Target, a DUF2288 domain-containing protein from Gammaproteobacteria: MTQEPSTLYAKLLGETASITWTELQPFFAKGALLWVELPLDLIEVAEAVAENDAARVSAWLAEGRVGKVSETKALELVETDPLLWAVVVAPWVLIQNRAQD

Starting nanobody (VHH): QLQLQESGPGLVKPSETLSLTCTVSGGSISSGMLDWGWIRQPPGKGLEWIGHIDDSGRTKYNPSLENRVTISVDTSKNQFSLKLSSVTAADTAVYYCARIVVLGPDADHIDYRGQGTLVTVSS

The site on the target comprised helix residues V49, A54, V57, S58 and L61, strand residues L33, L34 and W92, and loop residues G31, A32, N52, D53, G67, K68, A90 and P91. Numbering is sequential along each chain and follows no antibody scheme. All structures and binding outcomes were predicted, not measured. Each variant was made by substitution in the running best, initially the starting nanobody, which could not be placed on the target with confidence.

The first variant carried G32I in CDR1, where the uncertain starting pose left the glycine's contacts unknown. Predicted binding improved relative to the start, and the substitution was carried forward. The nanobody now had a defined pose, with I32 against target L34, G67, K68 and W92. Isoleucine probably supplied a hydrophobic anchor that glycine could not, and may also have stiffened the loop.

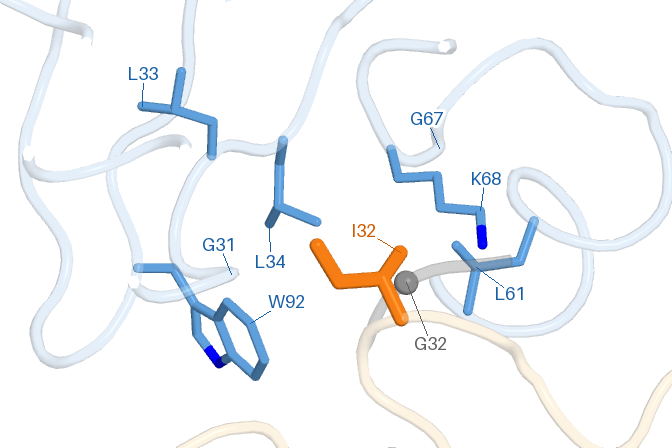
G32I, with the old residue in gray, the new side chain in orange and target residues, including L34, G67, K68 and W92, in blue. Each close-up shows one of several predicted models, with close polar atoms joined by dashes; the description keeps to bonds found in a majority of the models.

L103W+A107S altered CDR3. L103 had contacted target N52, A54 and V57 and made a backbone hydrogen bond to W92, while A107 had rested on target N52. With the running best as the baseline, the pair sharply lowered predicted affinity and was dropped. No reliable pose remained. Tryptophan may have been too large for the leucine's space, although the two substitutions were not separated here.

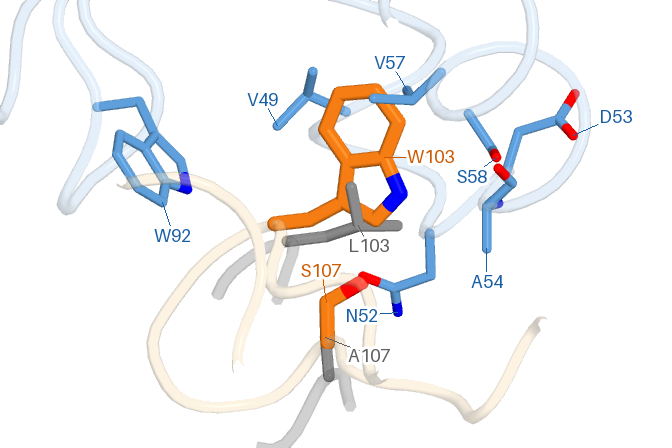
L103W+A107S laid onto the earlier design's pose, near target N52, A54, V57 and W92.

V101L+V102L lengthened neighboring CDR3 side chains. V101 had only grazed target A54 and S58, and V102 had made a backbone hydrogen bond to target W92. The variant was predicted to come out ahead of the running best, and replaced it. L101 packed against target A54, V57 and S58, and L102 kept the backbone bond. Elsewhere, binder D111 gained contact with target S58, while binder L34 lost contact with target L61. The longer reach of L101 toward the helix was a plausible contributor, but the gain belonged to the pair.

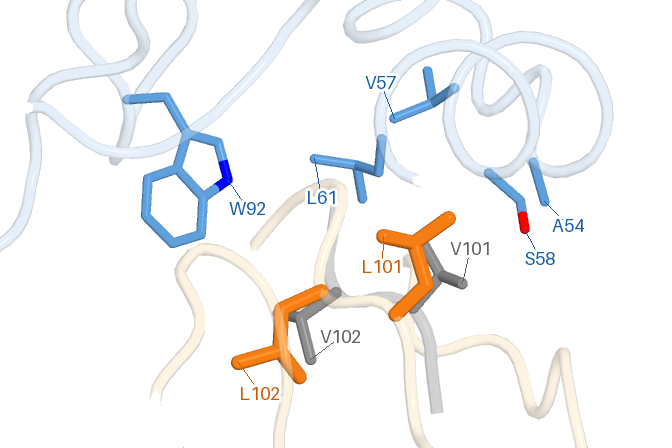
V101L+V102L with target A54, V57, S58, L61 and W92.

L101V+H109Y restored valine where L101 had met target A54, V57 and S58, and replaced a CDR3 histidine lying against target A54. Modelled binding was greatly weakened, and the running best stood. V101 only brushed target V57 and S58, whereas Y109 preserved the histidine's contact. Lost packing on the helix was the likelier cause, though a cost from tyrosine could not be excluded.

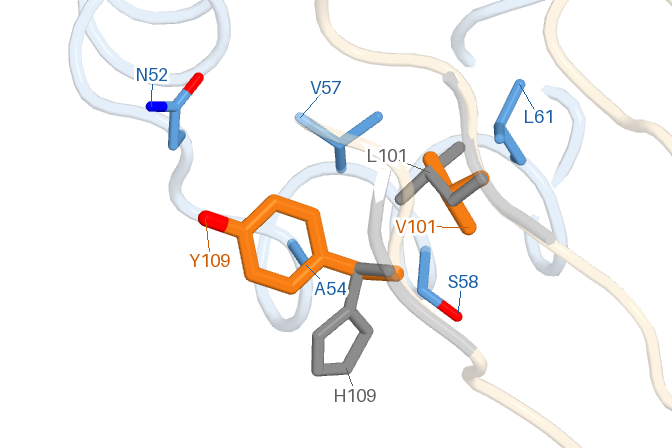
L101V+H109Y with target N52, A54, V57, S58 and L61.

M33F replaced a CDR1 methionine that had sat among target L34, V49, V57 and W92. Against the running best, it lowered predicted affinity by a wide margin and was not kept. The nanobody could no longer be placed reliably. A rigid ring presumably could not follow the contours of this hydrophobic cluster as flexible methionine did.

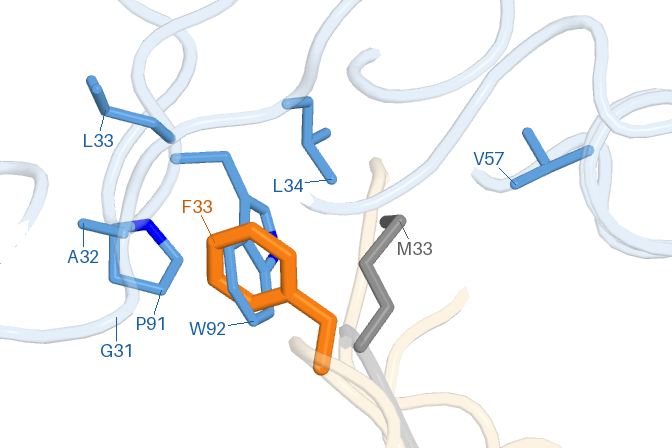
M33F laid onto the earlier design's pose, near target L33, L34, V57 and W92.

M33V put a shorter, branched side chain at the same position, facing target L34, V49, V57 and W92. It was predicted to fall far behind the running best and was discarded. No dependable pose emerged. Valine probably could not reach across the cluster, suggesting that hydrophobicity alone was insufficient here.

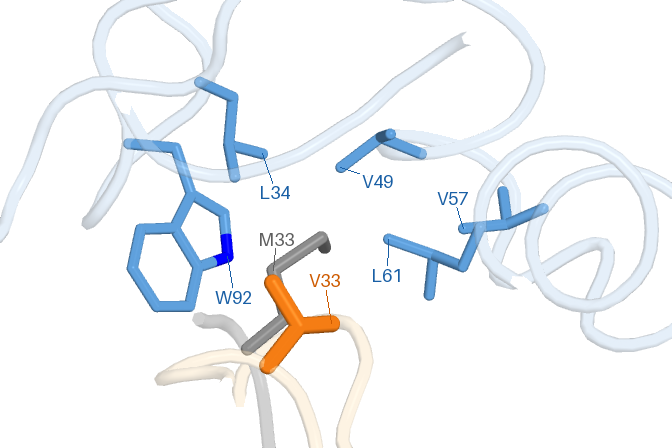
M33V with target L34, V49, V57, L61 and W92.

I32L exchanged one isomer for another at a position that by now contacted target L33, L34, G67, K68 and W92. Computed binding was much weaker than for the running best, so isoleucine stayed. The variant's pose was uncertain. Because the two side chains are alike in size and hydrophobicity, the loss pointed to shape: isoleucine branches next to the backbone, and leucine one carbon farther out.

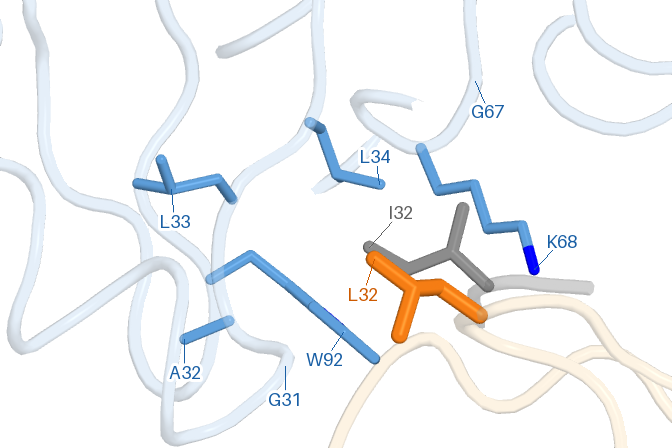
I32L with target L33, L34, G67, K68 and W92.

S31D+I32L repeated that exchange and added a negative charge in CDR1, where S31 had lightly touched target K68. With the running best as the baseline, expected affinity fell steeply, and neither substitution was retained. Again the complex had no trustworthy pose. Aspartate could in principle pair with the lysine, but it evidently did not compensate for leucine at binder position 32.

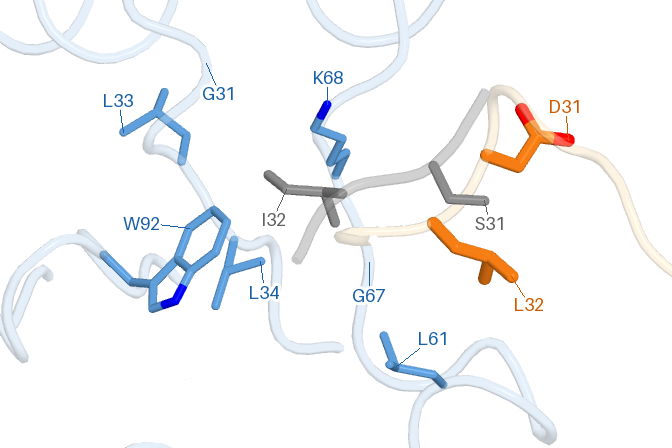
S31D+I32L with target L33, L34, G67, K68 and W92.

I32S+A107S introduced a hydroxyl into each of two loops. I32 had covered target L33, L34, G67, K68 and W92, and A107 had touched target N52. The variant was predicted to come out far behind the running best and was set aside. S32 contacted only target K68, while S107 formed a hydrogen bond to target N52. The loss of hydrophobic packing in CDR1 probably outweighed anything that bond offered.

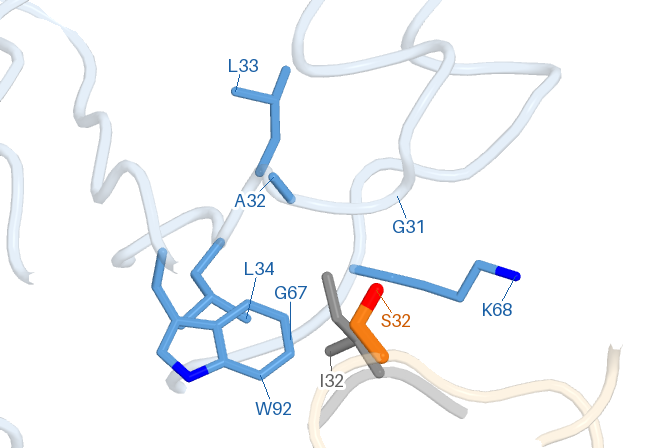
The I32S substitution of this pair, with target L33, L34, G67, K68 and W92.

A107D placed a carboxylate where alanine had rested on target N52. Predicted binding weakened relative to the running best, which was retained. D107 both packed against target N52 and hydrogen-bonded to it, so the contacts did not explain the result. The cost of partly removing a charge from water was one possibility.

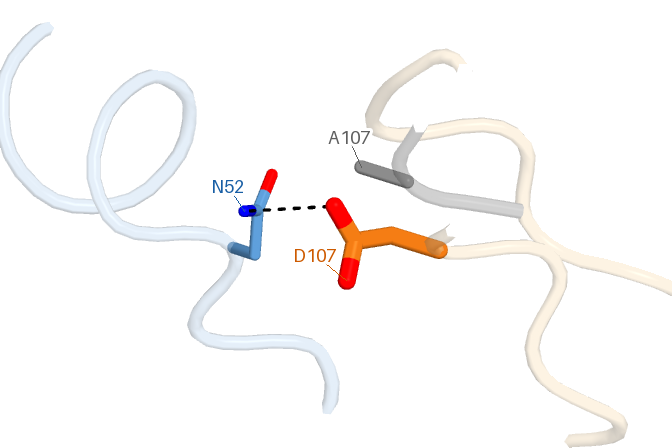
A107D with target N52.

L102I+D108R changed the branching of one CDR3 residue and reversed the charge of another. L102 had bonded to target W92 through the backbone, and D108 had made no persistent target contact. Compared with the running best, the pair raised predicted affinity, and both substitutions were carried forward. I102 kept the hydrogen bond and also packed against target W92, while R108 still had no stable partner on the target. The added packing may have helped, but an indirect effect of the charge reversal could not be ruled out.

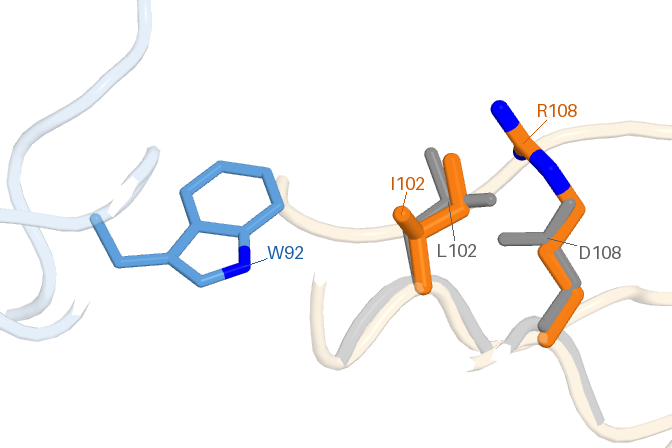
L102I+D108R with target W92.

S30D+L103N altered both CDR1 and CDR3. S30 had made a backbone hydrogen bond to target K68, and L103 had lain against target N52, A54 and V57. The variant was expected to trail the running best by a large margin and was dropped. Its placement was unresolved. A polar amide would probably suit target A54 and V57 poorly, although S30D may have shared in the loss.

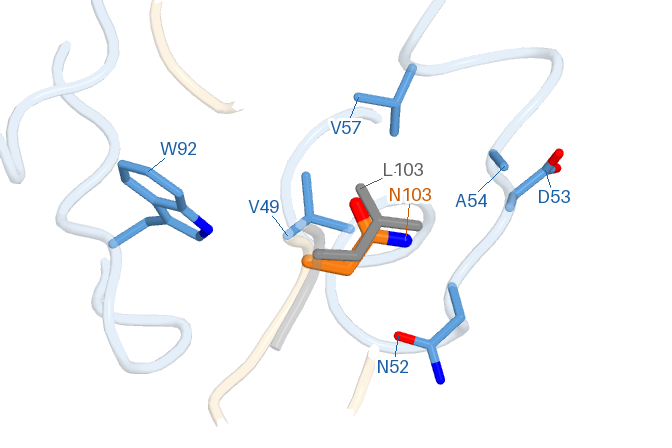
L103N with target V49, N52, A54, V57 and W92.

M33W+H109L enlarged the residue that had contacted target L34, V49, V57 and W92, and replaced the histidine beside target A54. Modelled binding weakened greatly, leaving the running best in place. No credible pose was obtained. Crowding by tryptophan would be consistent with the phenylalanine result, but the effect of H109L was not isolated.

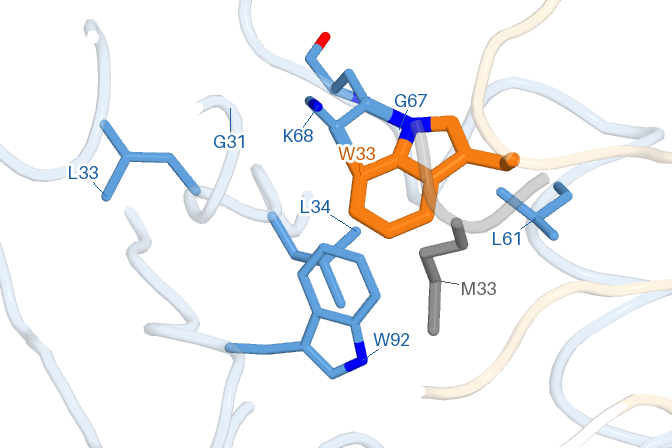
M33W with target L33, L34, L61, K68 and W92.

I32P+L103V replaced the isoleucine on target L33, L34, G67, K68 and W92 and shortened the leucine on target N52, A54 and V57. With the running best as the baseline, the pair lowered computed affinity severely and was rejected. The nanobody lacked a well-defined position. Proline may have distorted CDR1, valine may have fallen short of the helix, or both.

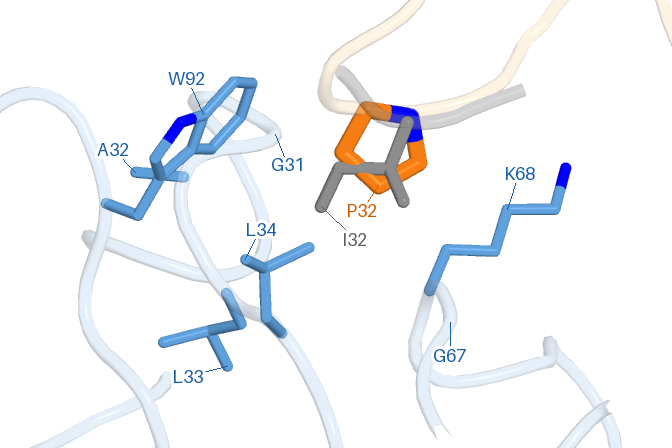
I32P with target L33, L34, G67, K68 and W92.

I32S was then made alone, removing the isoleucine that had spanned target L33, L34, G67, K68 and W92. It was predicted to come out behind the running best and was not kept. S32 again touched only target K68. This isolated a cost for serine, most likely because a small polar side chain left the hydrophobic strand residues uncovered.

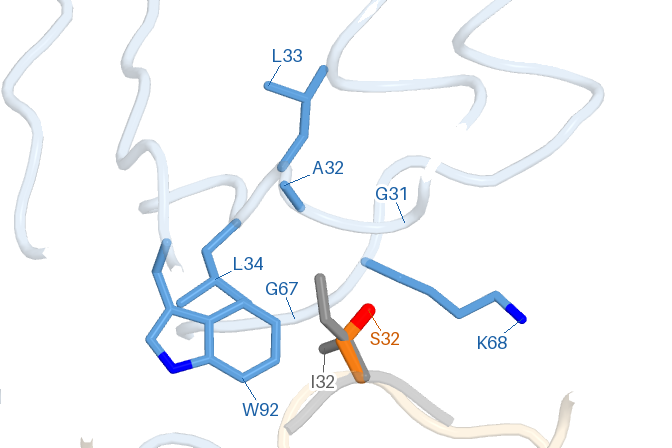
I32S alone, with target L33, L34, G67, K68 and W92.

M33N introduced an amide where methionine had contacted target L34, V49, V57 and W92. Predicted binding was far weaker than for the running best, and methionine was retained. No pose could be assigned with confidence. Asparagine is shorter and polar, and would probably find few hydrogen-bond partners among these side chains.

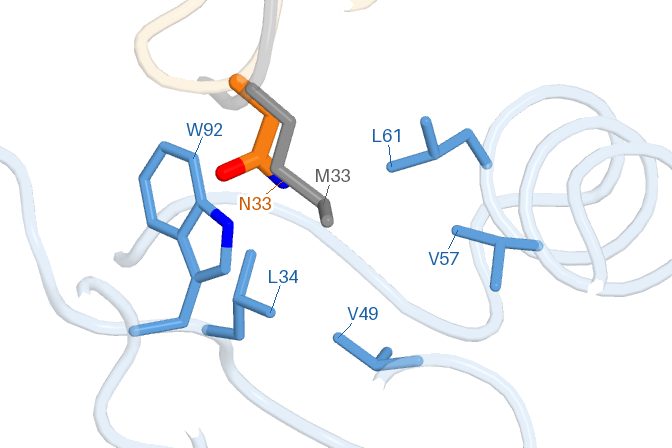
M33N laid onto the earlier design's pose, near target L34, V49, V57 and W92.

A107S was made alone, at an alanine that now only skimmed target N52. Against the running best, it raised predicted affinity and was carried forward. S107 hydrogen-bonded to target N52. Since aspartate had also made such a bond, serine's advantage plausibly lay in being small and uncharged. The earlier losses in pairs containing A107S therefore probably arose from L103W and I32S, although those variants had different backgrounds.

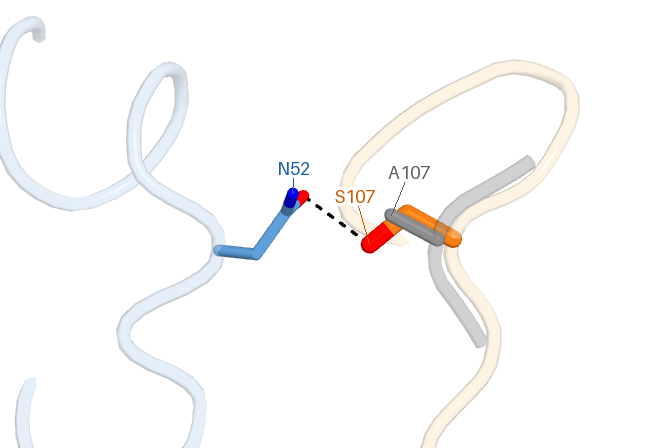
A107S with target N52.

L103F placed an aromatic ring where leucine had contacted target N52, A54 and V57 and made a backbone hydrogen bond to W92. The variant was predicted to come out behind the running best, so leucine stayed. F103 kept all these interactions and also reached target V49, leaving the loss unexplained by contacts alone. The ring may have fitted only with some strain.

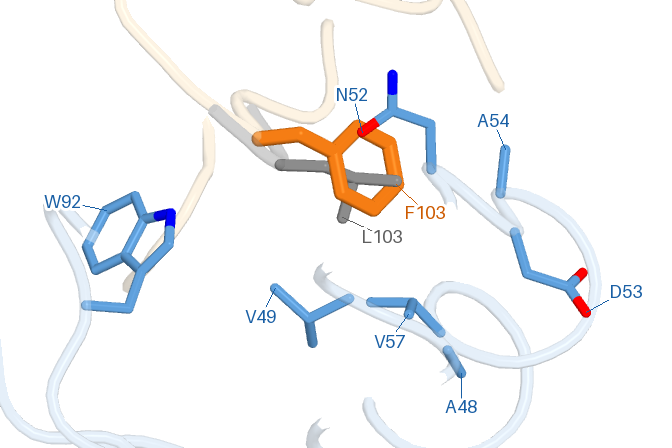
L103F with target V49, N52, A54, V57 and W92.

The best design overall carried G32I+V101L+V102I+A107S+D108R: QLQLQESGPGLVKPSETLSLTCTVSGGSISSIMLDWGWIRQPPGKGLEWIGHIDDSGRTKYNPSLENRVTISVDTSKNQFSLKLSSVTAADTAVYYCARILILGPDSRHIDYRGQGTLVTVSS

Its predicted binding was far better than that of the start, and its modelled interface was of moderate confidence.

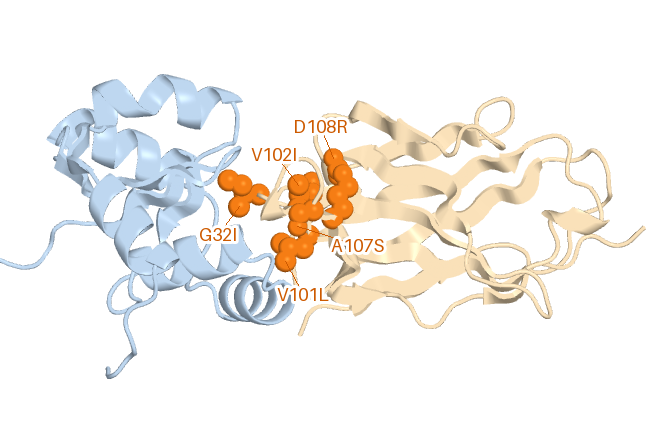
The final complex, with the target in pale blue, the binder in pale orange and side chains that differ from the start as orange spheres.

Against this target, the predictions favored closely fitted, nonaromatic hydrophobic side chains on two binder loops. In CDR1, they favored isoleucine at position 32, over target L33, L34, G67, K68 and W92, and flexible methionine at 33, among target L34, V49, V57 and W92. In CDR3, they favored leucines at 101 and 103 against target A54 and V57, and isoleucine at 102 against target W92, with backbone hydrogen bonds from 102 and 103 to that tryptophan. The preferences at 101 and 102 rested on paired substitutions, and R108 had no demonstrated role of its own.

Around this core, a small neutral hydrogen-bonding residue was favored at binder position 107, facing target N52. Binder S30 bonded through the backbone to target K68, H109 lay against target A54, and D111 hydrogen-bonded to target S58, though none of these was varied alone. The predictions argued against aromatic, shorter or polar replacements at binder position 33, leucine or serine at 32, aromatic rings at 103 and aspartate at 107. Neither chemical similarity nor an added contact ensured better predicted binding, and the shape of each side chain appeared to matter as much as its hydrophobicity.